User: I have a nanobody designed against PTP-2 from Alphabaculovirus. How does it sit?

Target: MDNSSDSNNNFLRLSNGNLVNVTQILNNLYLGGIIYNWDDFKVFVQDKNINAIVSIWDDSMINVTNLGLLPEDYLYVYIHDNQSANIMQYFDLLYNFIKRKMDEGKNVYVHCHAGISRSATIVVYFIMKYCEISLSEAYQLVLDKREIRPNQSFLLQLHMAESQMEF

Starting nanobody: EVQLVESGGGVVQPGRSLRLSCAASGFTISDYSMHWVRQAPGKGLEWIGNIDTGGSTYYNPSLKSLVTISRDDSTNTLYLQMNSLRAEDTAIYYCARLDSGSPGQVPKVYWGKGTLVTVSS

Model: It lies against a mostly helical surface. Numbering each chain sequentially, its framework residues Val37, Leu45, Trp47 and Trp111 surround target Met160. CDR2 meets the target loop at Gln83 and Ser84, CDR1 touches target Gln152 and Leu156, and CDR3 reaches target Tyr139, Leu155 and His159. All structures and binding outcomes here are computed, not measured.

User: Binder Val106 rests against target Ser136, Tyr139 and Gln140. Imagine a mutant differing only by V106Y. How would its affinity compare?

Model: Predicted affinity is roughly unchanged, so the starting design stays. Tyr106 gains target Leu135 and a hydrogen bond to His159 but loses Gln140, perhaps an even trade.

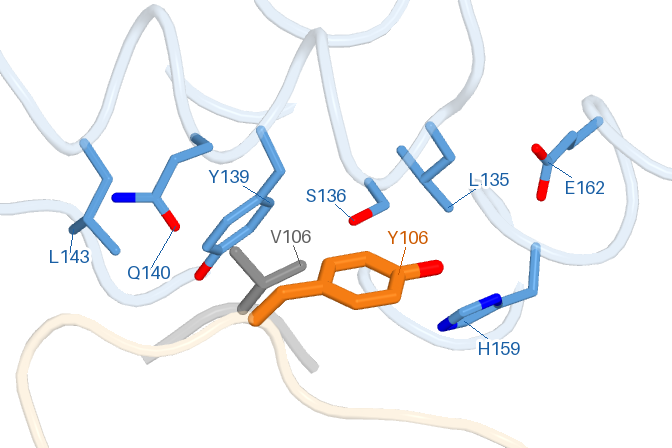
V106Y is shown with the old side chain gray, the new orange, and target residues, including Tyr139 and His159, blue. Here and below, any dashes link polar atoms that lie close in one sampled model; the text follows the consensus of the predictions, so the two can differ.

User: Binder Gly104 grazes target Leu143, and Gln105 grazes Tyr139 and Leu143. Is G104K/Q105K expected to increase affinity?

Model: Yes, a large increase is expected, making this the best design so far. Both lysines only skim the target, now including Gln140, so the contacts don't explain the gain.

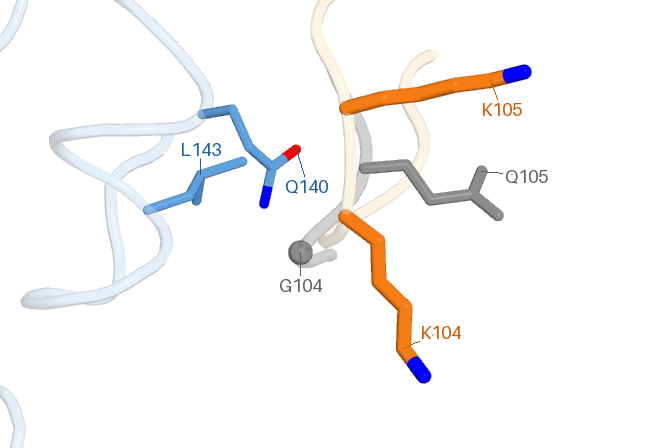
G104K/Q105K is shown near target Gln140 and Leu143.

User: Binder Ser33 hydrogen-bonds to target Gln152, and Leu98 touches Gln152 and Leu155. Say whether adding S33I/L98D raises binding.

Model: It doesn't; predicted binding falls sharply, with no reliable pose. Losing a hydrogen bond or placing a charge beside target Leu155 could be responsible.

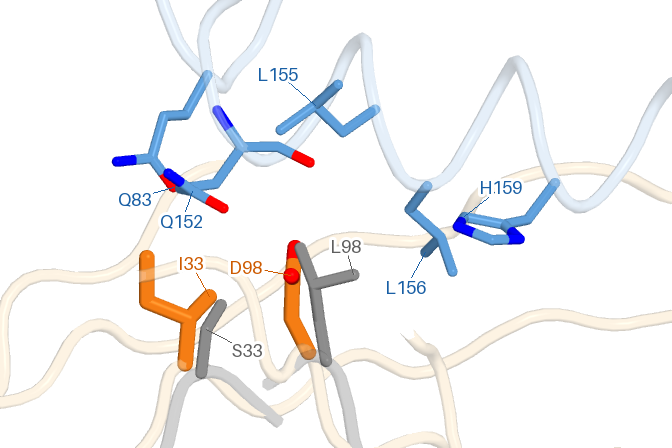
S33I/L98D is shown with target Gln152, Leu155 and Leu156.

User: Binder Lys104 skims target Gln140 and Leu143, while Val109 leans on His159. Does K104G/V109A weaken binding?

Model: Yes, it is predicted to. Both positions keep their contacts, but binder Trp47 loses target Leu156. Either the missing charge or the smaller side chain at 109 might matter.

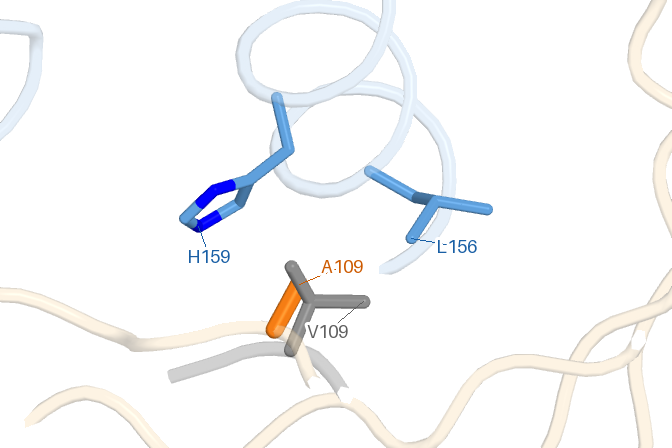
V109A is shown beside target Leu156 and His159.

User: Binder His35 sits on target Leu156, and Asp52 brushes Gln83. My colleague thinks H35Y/D52Y binds more poorly than the best design so far. Is that true?

Model: Yes, predicted binding is far poorer, and no dependable pose emerges. Either tyrosine may crowd the interface.

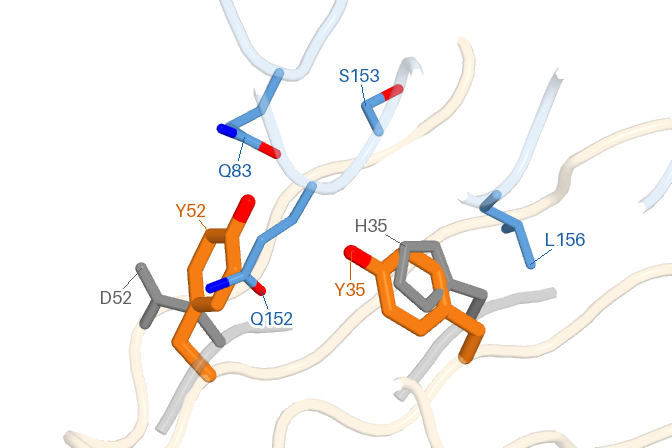
H35Y/D52Y is shown with target Gln83, Gln152 and Leu156.

User: Binder Val106 now touches target Leu135, Ser136 and Tyr139. Binder Pro107 rests on target Leu155, its backbone hydrogen-bonded to His159. True or false: V106I/P107I would favor binding.

Model: False; it is predicted to disfavor binding strongly, leaving the pose uncertain. Proline's rigid ring may shape CDR3, though neither mutation is isolated.

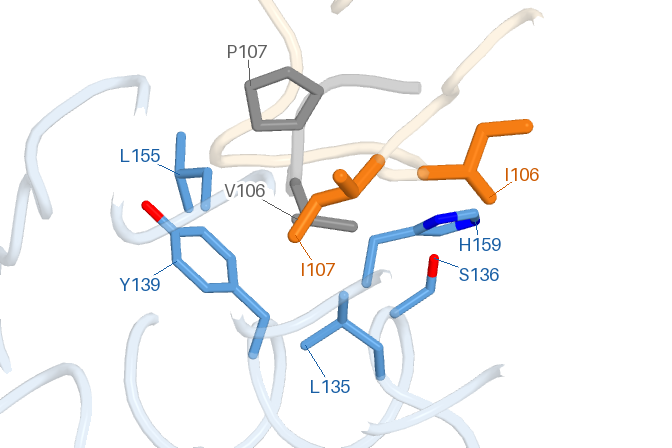
V106I/P107I is shown with target Tyr139, Leu155 and His159.

User: Binder Tyr58 lies against target Gln83, and Lys105 grazes Tyr139, Gln140 and Leu143. How would a Y58L/K105G mutant compare?

Model: Its modelled affinity is much lower, with no convincing placement. The lost aromatic ring, lost charge or a floppier CDR3 could each contribute.

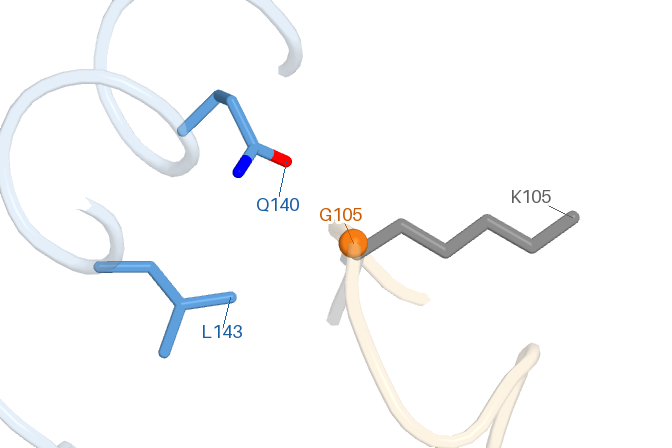
K105G is shown near target Gln140 and Leu143.

User: Is Y58Q alone, replacing that ring on target Gln83, expected to increase affinity?

Model: No; a decrease is expected. Gln58 holds no steady contact and the pose shifts. Binder Val37 loses target Met160, binder Leu45 trades Gln164 for Leu156 and Gln157, and binder His35 gains Gln152. The ring probably helps anchor the nanobody's orientation.

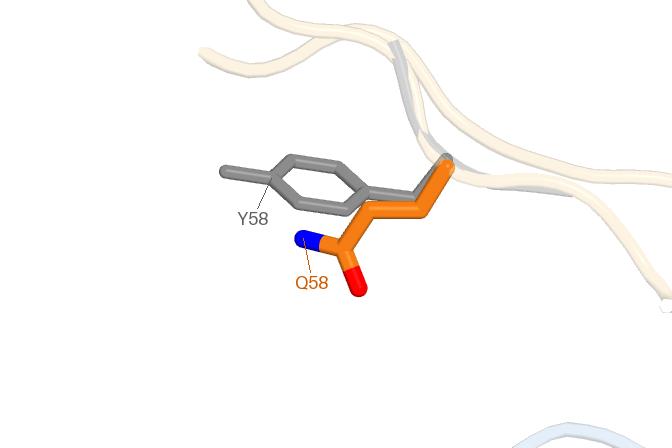
Y58Q is shown with the old binder laid onto the new pose and no target residue close enough to draw.

User: Binder Tyr59 makes a backbone hydrogen bond to target Ser84, and Lys108 brushes His159. Say whether Y59F/K108R raises binding.

Model: It doesn't; predicted binding is flat, and neither mutation is kept. Both contacts persist, plausibly because the ring and positive charge are conserved.

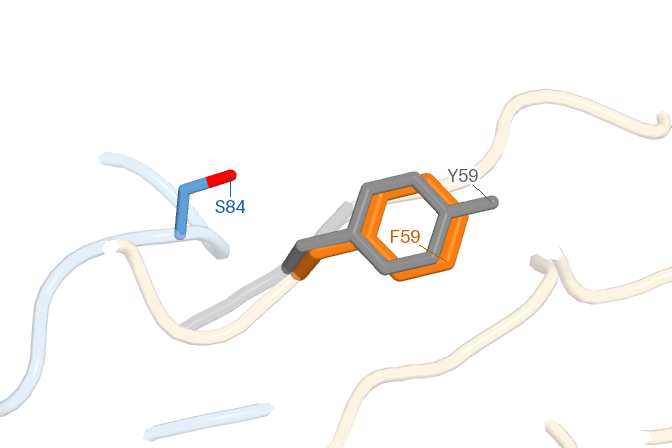
Y59F is shown beside target Ser84.

User: With binder Tyr59 bonded to target Ser84, and Val106 against Leu135, Ser136 and Tyr139, does Y59L/V106Y weaken binding?

Model: Yes, greatly, in the prediction. The contacts don't explain it: the backbone bond survives, Tyr106 adds target His159, and binder Ser33, Pro103 and Pro107 gain packing. V106Y was neutral earlier, which casts suspicion on Y59L, but that was before the lysines were added.

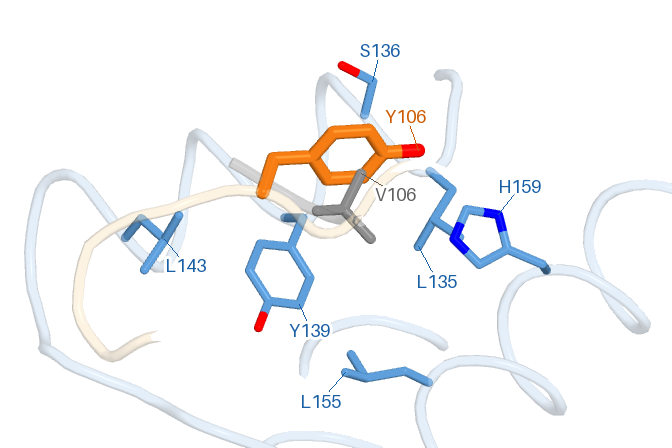
V106Y is shown with target Leu135, Tyr139 and His159.

User: Binder His35 contacts target Leu156, and Pro107 holds Leu155 and His159. My colleague expects H35E/P107S to bind more poorly. Do you agree?

Model: Yes, predicted binding is far weaker, without a trustworthy pose. A charge beside target Leu156 may be costly, and serine may loosen CDR3.

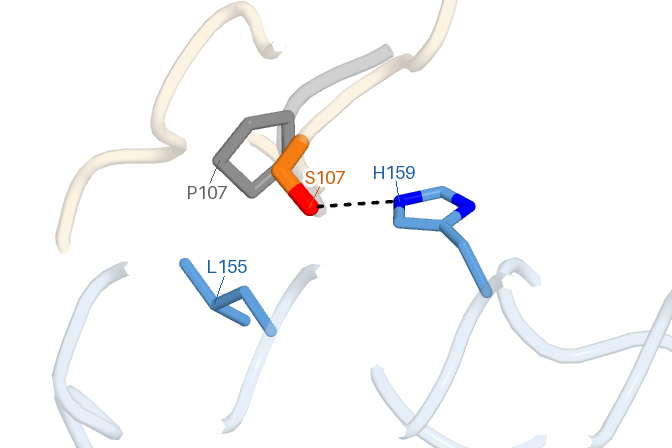
P107S is shown with target Leu155 and His159.

User: True or false: V106W, replacing the valine against target Leu135, Ser136 and Tyr139, would favor binding.

Model: False; computed binding drops steeply, and the pose is unresolved. Tryptophan's double ring may be too bulky for a site that can accommodate tyrosine.

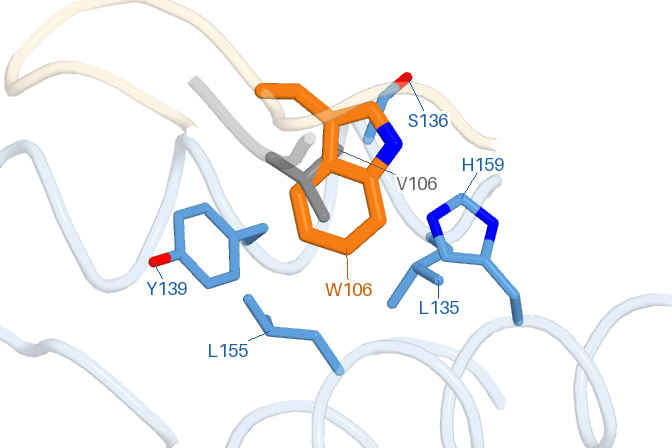
V106W is shown among target Leu135, Ser136 and Tyr139.

User: Binder Pro107 engages target Leu155 and His159, and Lys108 skims His159. Imagine P107N/K108L. How would affinity compare?

Model: It is predicted to be much lower, with no reliable pose. Every mutant lacking Pro107 has fared this way, suggesting it sets the loop's shape, although each carried a second mutation.

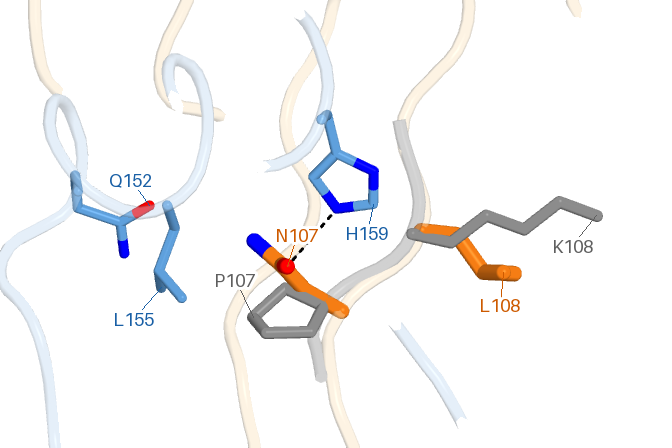
P107N/K108L is shown with target Gln152, Leu155 and His159.

User: Is V106L, at the valine touching target Leu135, Ser136 and Tyr139, expected to increase affinity?

Model: Yes, an increase is expected, and it joins the lysines in the best design so far. Leu106 keeps those contacts and reaches target His159. Tyrosine reached it too without benefit, so leucine's flexible, nonpolar shape probably fits better.

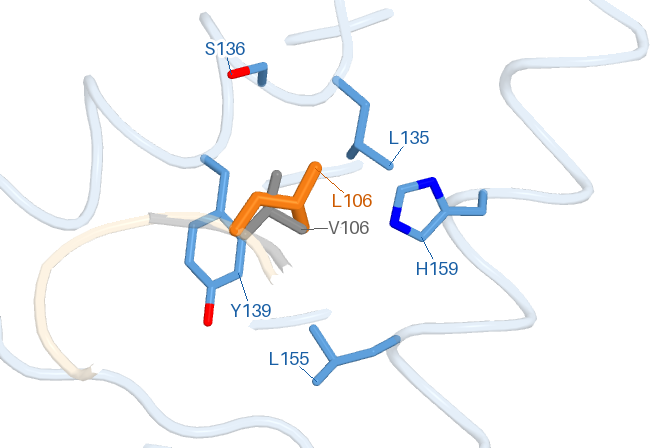
V106L is shown with target Leu135, Tyr139 and His159.

User: Binder Leu98 touches target Gln152, while Leu106 spans Leu135, Ser136, Tyr139 and His159. Say whether L98K/L106P raises binding.

Model: It doesn't; it lowers predicted binding greatly, and no credible pose remains. Lysine may bury a charge, or consecutive prolines may distort CDR3.

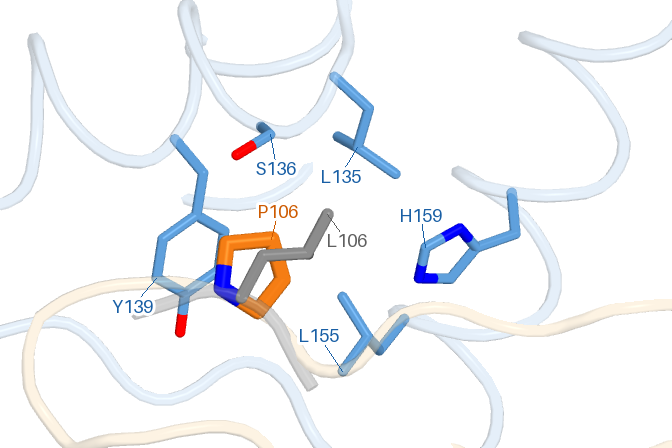
L106P is shown among target Leu135, Tyr139 and His159.

User: Binder Asn50 hydrogen-bonds to target Gln83. Does N50K weaken binding?

Model: Yes, modelled binding weakens. Lys50 keeps the bond and also presses against Gln83, while binder Trp47 loses that residue. A long, charged side chain may fit poorly here.

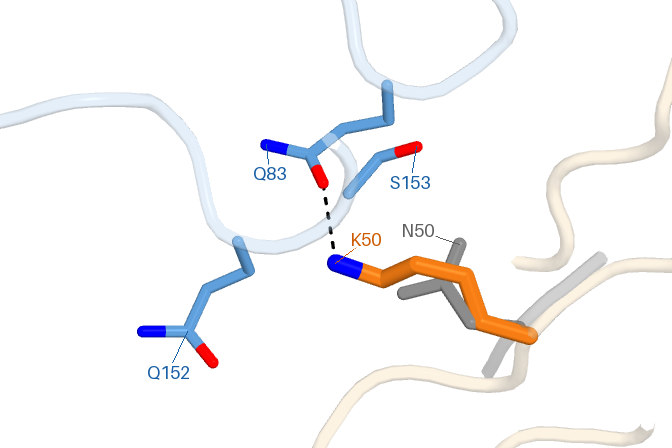
N50K is shown with target Gln83, Gln152 and Ser153.

User: My colleague thinks N50Q, changing the same partner of target Gln83, also binds more poorly. What is your opinion?

Model: No, predicted binding is comparable, and Asn50 stays. Gln50 keeps the bond, and binder Leu98 and Trp111 gain target Leu156 and His159, respectively. Binder Trp47 again loses Gln83, so that loss alone seems unlikely to explain lysine's penalty.

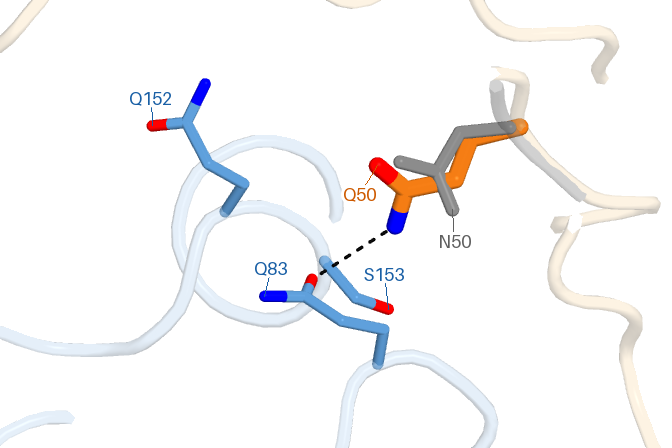
N50Q is shown with target Gln83, Gln152 and Ser153.

User: Binder Asp52 only brushes target Gln83. True or false: D52Q would favor binding.

Model: False; predicted binding is unaffected, so Asp52 stays. Gln52 lies against Gln83 and hydrogen-bonds to it, but that bond may merely replace one with water.

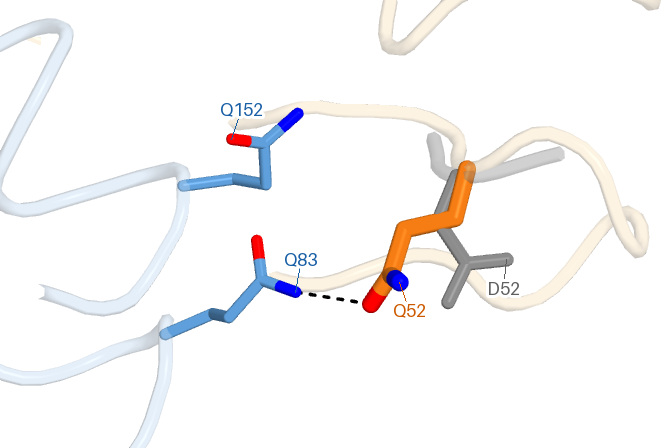
D52Q is shown beside target Gln83 and Gln152.

User: Which design comes out best overall?

Model: The G104K/Q105K/V106L mutant. It is predicted to bind far better than the start, with moderate confidence in its modelled interface.

Final nanobody: EVQLVESGGGVVQPGRSLRLSCAASGFTISDYSMHWVRQAPGKGLEWIGNIDTGGSTYYNPSLKSLVTISRDDSTNTLYLQMNSLRAEDTAIYYCARLDSGSPKKLPKVYWGKGTLVTVSS

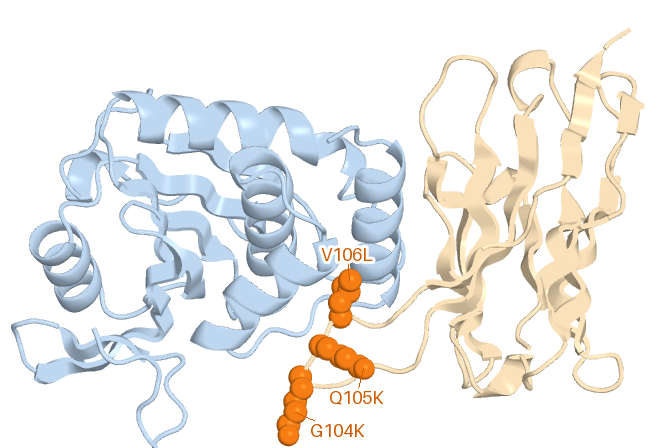
The final complex is shown with the target pale blue, the binder pale orange and the G104K/Q105K/V106L side chains as orange spheres.

User: What does this target want from a binder?

Model: The predictions favor a design whose hydrophobic Val37, Leu45, Trp47 and Trp111 cover target Met160, though these were never varied. At target Gln83, they favor binder Tyr58 and a neutral amide at 50, with an aromatic ring apparently preferred at 59.

In CDR3, they favor leucine at 106 against target Leu135, Tyr139 and His159, and the lysine pair at 104 and 105, whose separate roles are unknown. Binder Pro107, His35 and Leu98 look worth keeping, on evidence from double mutants only.

They argue against tryptophan at 106, lysine at 50 and glutamine at 58. An added contact or hydrogen bond does not by itself mean stronger predicted binding.